The target is the medium/long-chain acyl-CoA thioesterase YigI from Gammaproteobacteria.

Target sequence: MTDMQTATITDDEKARILQERLKMGFNMVPFTQAMGLTIKEMSADKITAEFAMQPQLIGNVFKQVLHGGVIATALDTVGGAMAMSGAYVALKGTPKEDRATRINRLATIDMRIDYLKAGRGTLFTATASLLRVGKQICVTRMELHNEKHELIAAGTATYMY

Starting minibinder sequence: DDEERERIFRALARLDPDELERGVRALIEDEDFDDEDFRALAIAALLVKAPRLESIRDIRDKYKNDPKVQRAIRKFQ

Structure prediction before any mutation:
């Protein structure tokens, strides 16, 4: 009876619900949909997204490799999702209305990308994790791998909220 | 405004049906989410995109007579 009557959502369930809602919001962005980029996993400390090679993503027709801007978009997308998830946790003591307002203001301040290998592959996985999260800024680490687990690119980004 | 609402509806409809279902359930379950218009658009998009999906029978039954959801279906499908 008591276990079945606990309609109160646990902290773990609240986190899962929030992460599903945020993931849907990122995956409905038209630009990421056109690129075929989809966030697959979103947690408090890790984002995973993937996209397949498509002709419109090629940046060098002779080599059949990803355009550098595609790589940058994939990393910025997972970095922003990571920062938003981190900001929700960091602002957990803040009144709900203030927290929502600040998180809606989240903006990329700086992003640096090292292009380490040619973007060859059939399926690419972008990941992000937290390097630092505070009350006003978040720094993330992002990586792009192909299906052979080769590191294509890596970067860091700073977000303000 | 209806133009913005239509853009939102179409963006939701482009999501994979399984992902849209999970997102819609999260919107329904989230006690702190209070944008009823967005929730109605998301439910409407799910019902239009996957009208026969068995896993959403409960959602379909619960909202079949919901005025906001039905208005969104009529207007944007």
């Amino acid at each position: 009876m008591t276990d079945m009557q606990t309609a109160t959502i646990t902290d773990d369930e609240k986190a899962r619900i929030l992460q599903e809602r945020l993931k849907m919001g990122f995956n409905m962005v038209p630009f990421t949909q056109a690129m075929g980029l989809t966030i697959k996993e979103m947690s408090a400390d890790k984002i995973t997204a993937e996209f397949a090679m498509q002709p419109q993503l090629i940046g060098n027709v002779f080599k059949q490799v990803l355009h550098g801007g595609v790589i940058a978009t994939a990393l910025d997308t997972v970095g922003g999702a990571m920062a938003m998830s981190g900001a929700y946790v960091a602002l957990k003591g803040t009144p709900k209305e203030d927290r929502a307002t600040r998180i809606n203001r989240l903006a990329t301040i700086d992003m640096r990308i090292d292009y380490l290998k040619a973007g060859r592959g059939t399926l690419f996985t972008a990941t992000a994790s937290l390097l630092r999260v505070g009350k006003q800024i978040c720094v993330t680490r992002m990586e792009l791998h192909n299906e052979k687990h080769e590191l294509i690119a890596a970067g860091t980004a700073t977000y303000m909220y | 405004d209806d133009e913005e609402r239509e853009r939102i509806f179409r963006a939701l409809a482009r999501l994979d049906p399984d992902e849209l279902e999970r997102g819609v359930r999260a919107l329904i379950e989230d006690e702190d989410f209070d944008d009823e218009d967005f929730r109605a658009l998301a439910i409407a998009a799910l019902l239009v995109k996957a009208p026969r999906l068995e896993s959403i029978r409960d959602i379909r039954d619960k909202y079949k007579n919901d005025p906001k959801v039905q208005r969104a279906i009529r207007k944007f499908q």

All structures here, and all verdicts on whether a mutation strengthens, weakens or preserves binding, are computed rather than measured.

Round 1 tries V24W/D30W, and the prediction is a large regression from the starting design. The binder's Val24 only grazes the target's Met24, while its loop residue Asp30 rests on the target's Ile17 and forms a salt bridge with Arg21. The variant cannot be placed reliably on the target. Tryptophan cannot replace that charge pair, and two indole rings may also be too bulky.

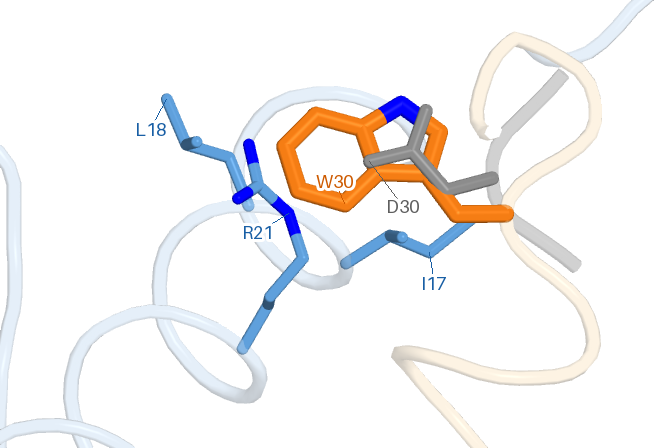
D30W laid onto the earlier design's pose, with the old side chain in gray, the new one in orange and the target's Ile17, Leu18 and Arg21 in blue. Dashes in these pictures mark polar contacts in a single prediction; some don't hold up in repeat predictions, and the text doesn't count them.

With R14A/D32A in round 2, the modelled complex seems more loosely bound. Arg14, on binder helix 1, lies against the target's Gln33 and hydrogen bonds to it, and the binder's Asp32 leans on the target's Lys96. The alanines hardly reach either partner, so either truncation could account for the loss.

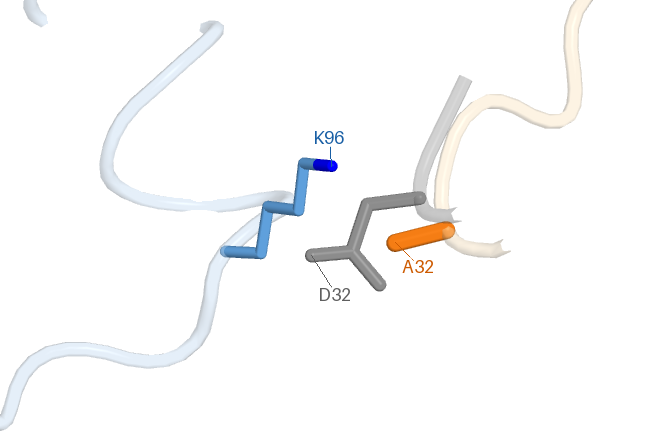
D32A beside the target's Lys96.

In round 3, the predicted effect of E19Y/A26L on binding is strongly detrimental. On binder helix 2, Glu19 hydrogen bonds to the target's Asn27, and Ala26 sits against the target's Ile17. No trustworthy pose emerges for the variant. Tyrosine may disrupt the hydrogen bond, or leucine may not fit where a methyl group does.

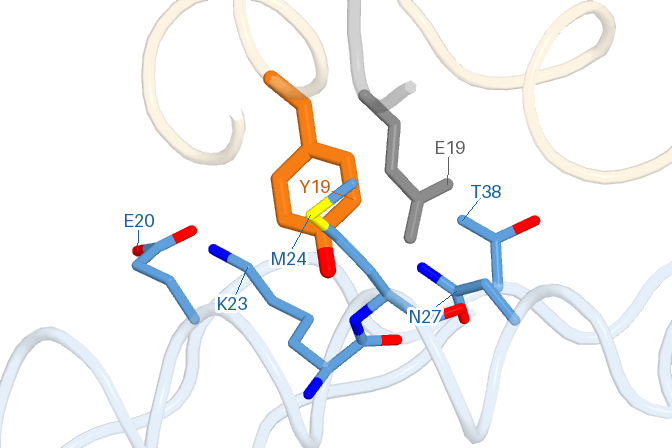
E19Y with the target's Glu20, Lys23, Met24, Asn27 and Thr38.

The R22V/F33Y variant of round 4 is predicted to be a worse binder than the starting design. The binder's Arg22 pairs with the target's Glu20, although it also lies near the like charge of Lys23. Valine removes that repulsion and still touches Glu20, but gives up the salt bridge, which may matter more. Tyr33 lies on the target's Arg21 as Phe33 does. Elsewhere, the binder's Leu12 and Glu29 lose contact with the target's Met24 and Ile17, respectively.

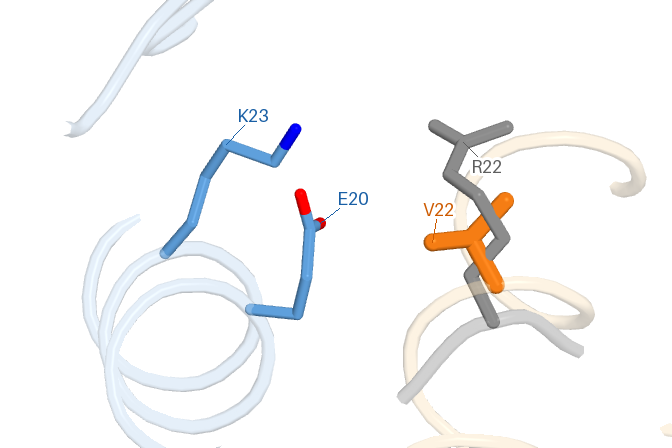
R22V near the target's Glu20 and Lys23.

Round 5 brings I8W/A11R, a computed regression from the best design so far. Locally, binder helix 1 gains contact: Trp8 settles on the target's Met28, which Ile8 only brushes, and Arg11 adds the target's Pro30 to the contacts of Ala11. However, the binder's Leu12 and Phe38 both come away from the target's Met24. The larger side chains may be propping the binder off this hydrophobic patch.

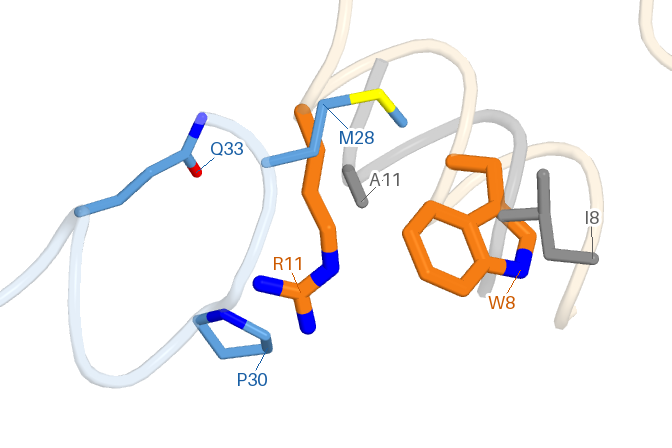
A11R and I8W with the target's Met28, Pro30 and Gln33.

With R14T/G23F in round 6, the complex is predicted to be far more loosely bound. The variant has no dependable placement, so the clues come from the earlier structure. Threonine is probably too short to keep Arg14's hydrogen bond to the target's Gln33. Gly23, on binder helix 2, just touches the target's Met24, and a phenyl ring there could wedge the two helices apart.

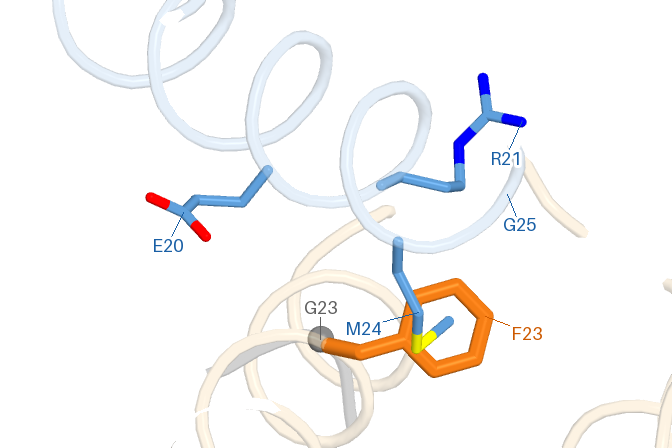
G23F laid onto the earlier design's pose, with the target's Glu20, Arg21, Met24 and Gly25.

In round 7, the computed effect of R22I/A26E on binding is severely detrimental. The new contacts are uncertain, because the binder takes up no convincing position. Isoleucine cannot keep Arg22's salt bridge to the target's Glu20. Glutamate in place of Ala26 would put a negative charge beside the target's hydrophobic Ile17 and near that same Glu20, so the two mutations may compound each other.

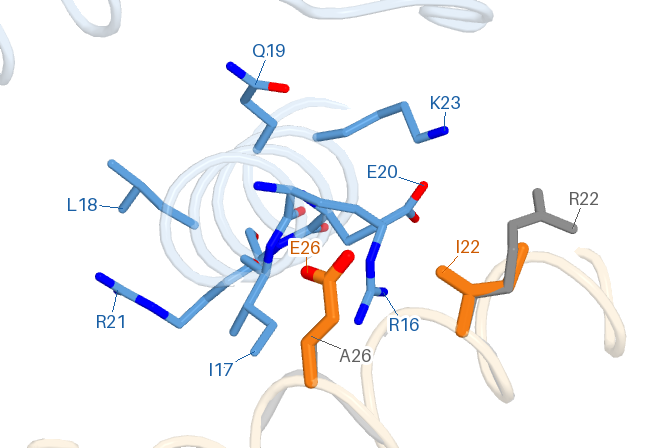
A26E and R22I laid onto the earlier design's pose, with the target's Arg16, Ile17, Glu20, Arg21 and Lys23.

Against this target, the D32Y/F33H variant of round 8 is expected to bind less well than the best design so far. In the binder's loop, Tyr32 finds no lasting partner where Asp32 meets the target's Lys96, and His33 only skims the target's Arg21, on which Phe33 rests. The binder's Glu29 also leaves the target's Ile17. The loop and the adjoining helix end appear to loosen together.

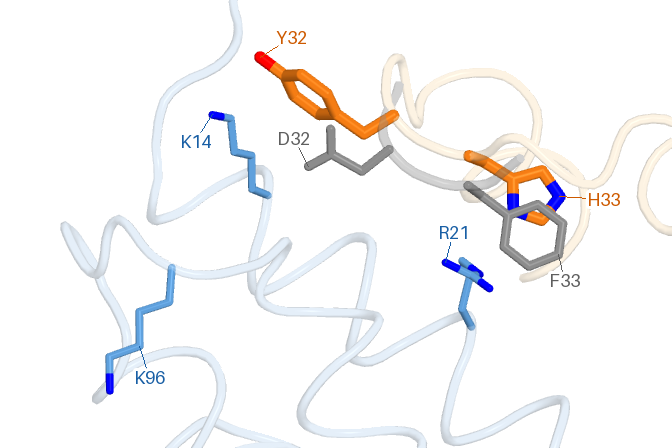
D32Y and F33H with the target's Lys14, Arg21 and Lys96.

Round 9 tests L15T/E29H, and the prediction is a steep regression. The binder's Leu15, in the loop after helix 1, nestles among the target's Met24, Asn27 and Met28, while its Glu29 touches the target's Ile17 and pairs with Arg16. The variant yields no reliable complex. A small polar threonine would probably cover the methionines poorly, and histidine would forfeit the salt bridge.

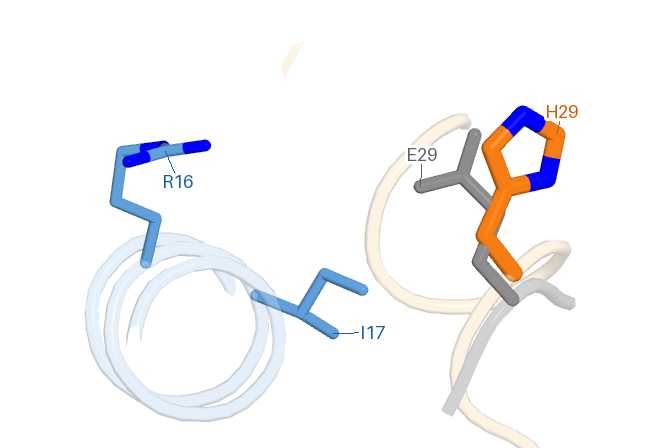
E29H beside the target's Arg16 and Ile17.

With A26L/F33L in round 10, the modelled complex seems much more loosely bound. The binder's Ala26 and Phe33 lie on the target's Ile17 and Arg21, respectively, but where the leucines would sit is unresolved. Both variants containing A26L have now lost a defined pose. That suggests crowding at position 26, although neither tests the mutation alone.

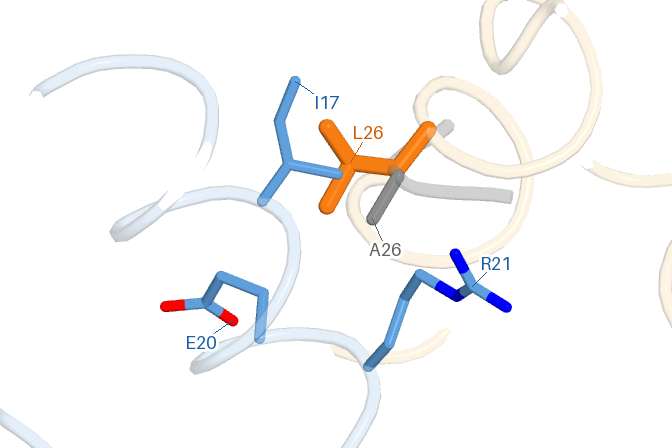
A26L with the target's Ile17, Glu20 and Arg21.

In round 11, the predicted effect of L27V/D32E on binding is favorable. On binder helix 2, Val27 keeps leucine's contact with the target's Arg21 but gives up Met24. In the loop, Asp32's contact with the target's Lys96 is replaced by a salt bridge from Glu32 to the target's Arg99. The extra methylene plausibly brings the carboxylate within reach, though the valine may contribute too. Both mutations are carried forward.

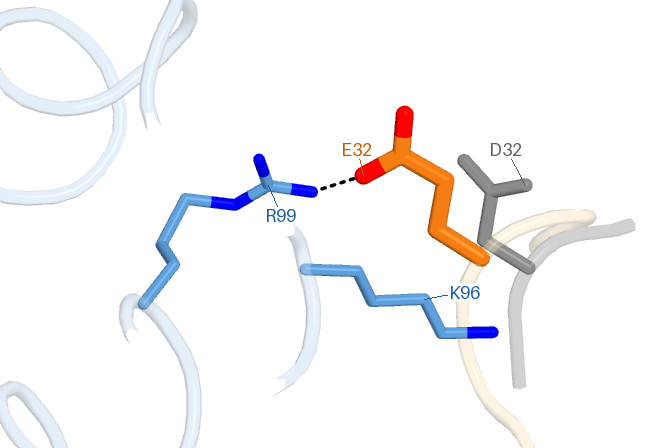
D32E with the target's Lys96 and Arg99.

The A11S/E29L variant of round 12 is predicted to be a better binder than the round 11 design. The binder's Ser11 keeps alanine's contact with the target's Met28 and its backbone hydrogen bond to Gln33, and adds a hydrogen bond to the Met28 backbone. The binder's Glu29 by now touches the target's Ile17 without pairing with Arg16, so leucine seems a better match for that nonpolar neighbor. The binder's Glu31 also gains a backbone hydrogen bond to the target's Lys96. Either mutation could supply the gain, and both are kept.

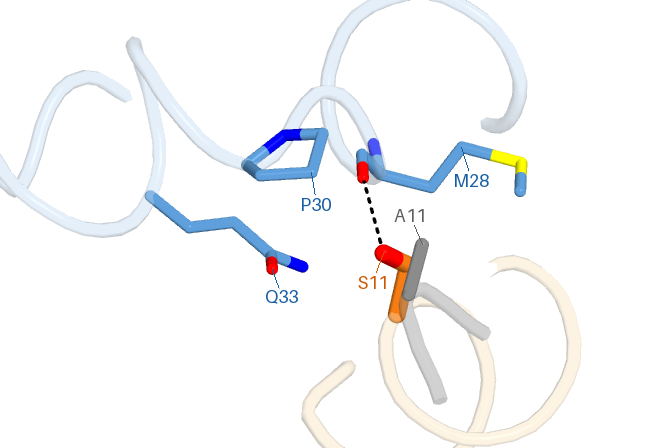
A11S with the target's Met28, Pro30 and Gln33.

Round 13 introduces R5M/I8T/V27L, with essentially no predicted change from the best design so far. Binder position 5 makes no lasting contact either way, and Thr8 grazes the target's Met28 as Ile8 does. Restoring Leu27 recovers contact with the target's Met24, while the backbone hydrogen bond from the binder's Glu31 disappears. The tie hints that D32E mattered more than L27V in round 11. The round 12 design stays.

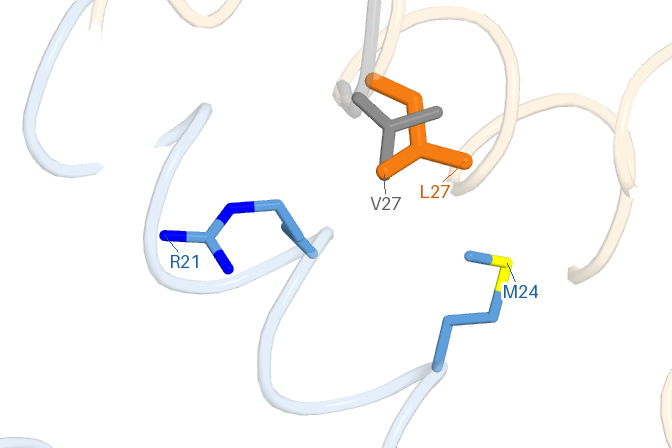
V27L beside the target's Arg21 and Met24.

With L15I/E19D/A26K in round 14, the computed complex seems far more loosely bound. The binder's Ala26 is by now enclosed by the target's Ile17, Glu20 and Arg21, where lysine is unlikely to fit. Aspartate may fall short of Glu19's hydrogen bond to the target's Asn27, and a beta-branched isoleucine may suit the target's methionines less well than Leu15. Without a credible pose, these explanations remain tentative.

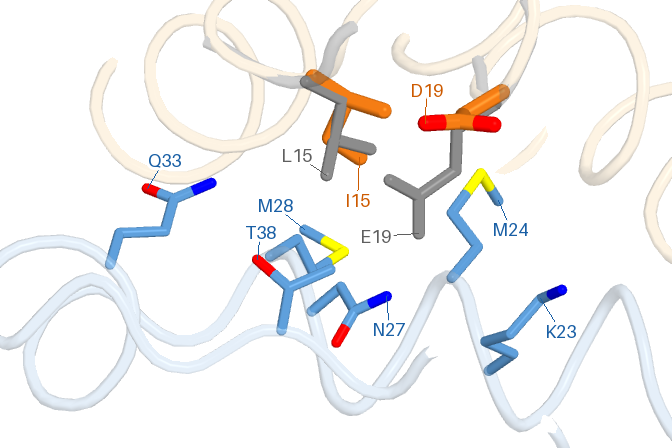
L15I and E19D laid onto the earlier design's pose, with target residues including Lys23, Met24, Asn27 and Met28.

In round 15, the predicted effect of R5M/I8P on binding is about neutral. On binder helix 1, Met5 engages the target no more than Arg5 does, and Pro8, like isoleucine, only brushes the target's Met28. The binder's Leu15 loses its own contact with Met28. Proline often disturbs a helix, yet seems tolerated here. Neither mutation is kept from this round.

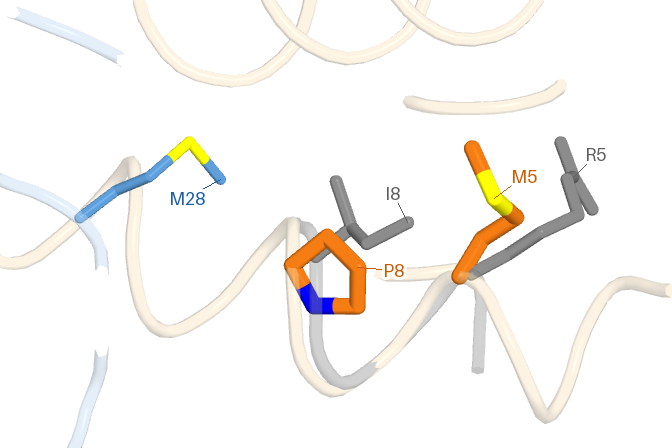
I8P and R5M with the target's Met28.

The I8P/A13I/L53A variant of round 16 is predicted to bind better than the best design so far. The binder's Pro8 again only skims the target's Met28, and neither position 13 on helix 1 nor position 53 in a loop holds a contact with the target before or after. The contacts do not explain this gain. All three mutations are carried forward.

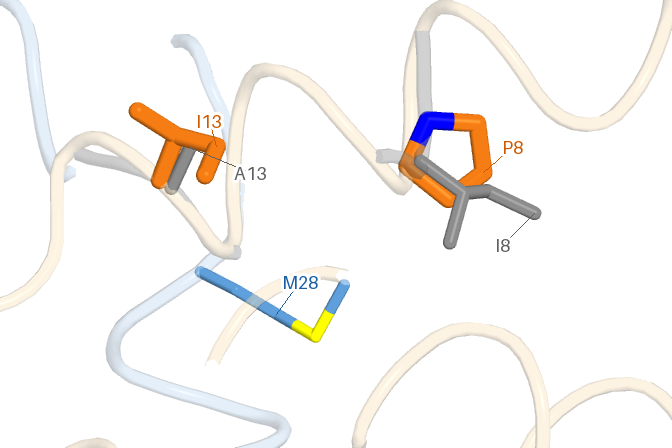
I8P and A13I with the target's Met28.

The best design overall comes from round 16. It carries I8P/A11S/A13I/L27V/E29L/D32E/L53A, has a confidently modelled interface, and is predicted to bind far better than the starting design.

Final sequence: DDEERERPFRSLIRLDPDELERGVRAVILDEEFDDEDFRALAIAALLVKAPRAESIRDIRDKYKNDPKVQRAIRKFQ

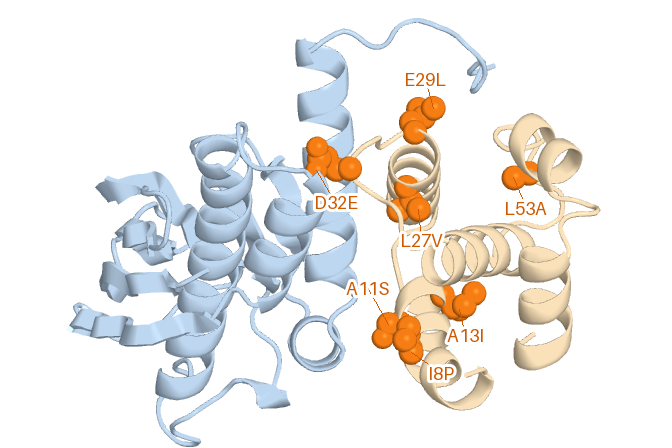
The whole final complex, with the target in pale blue, the binder in pale orange and the side chains that differ from the start as orange spheres.

The predictions favor a binder that covers the target's Met24 and Met28 with hydrophobic side chains, here Leu12, Leu15 and Phe38. Hydrogen bonds border this patch, from a small Ser11 to the target's Met28 backbone, from Arg14 to the target's Gln33, and from Glu19 to the target's Asn27. Along binder helix 2, they favor small residues at 23 and 26, valine or leucine at 27, and leucine at 29 against the target's Ile17, followed in the loop by Phe33 on the target's Arg21.

They also favor complementary charges. The binder's Arg22 meets the target's Glu20, and its acidic loop of Asp30, Glu31 and Glu32 pairs with the target's Arg21, Lys14 and Arg99, respectively. The changes to avoid appear to be added bulk at binder positions 23 and 26, large residues at 8 and 11 together, a polar replacement for Leu15, and loss of the charges at 22, 30 and 32. Because every round combines mutations, each of these single-position preferences remains an inference.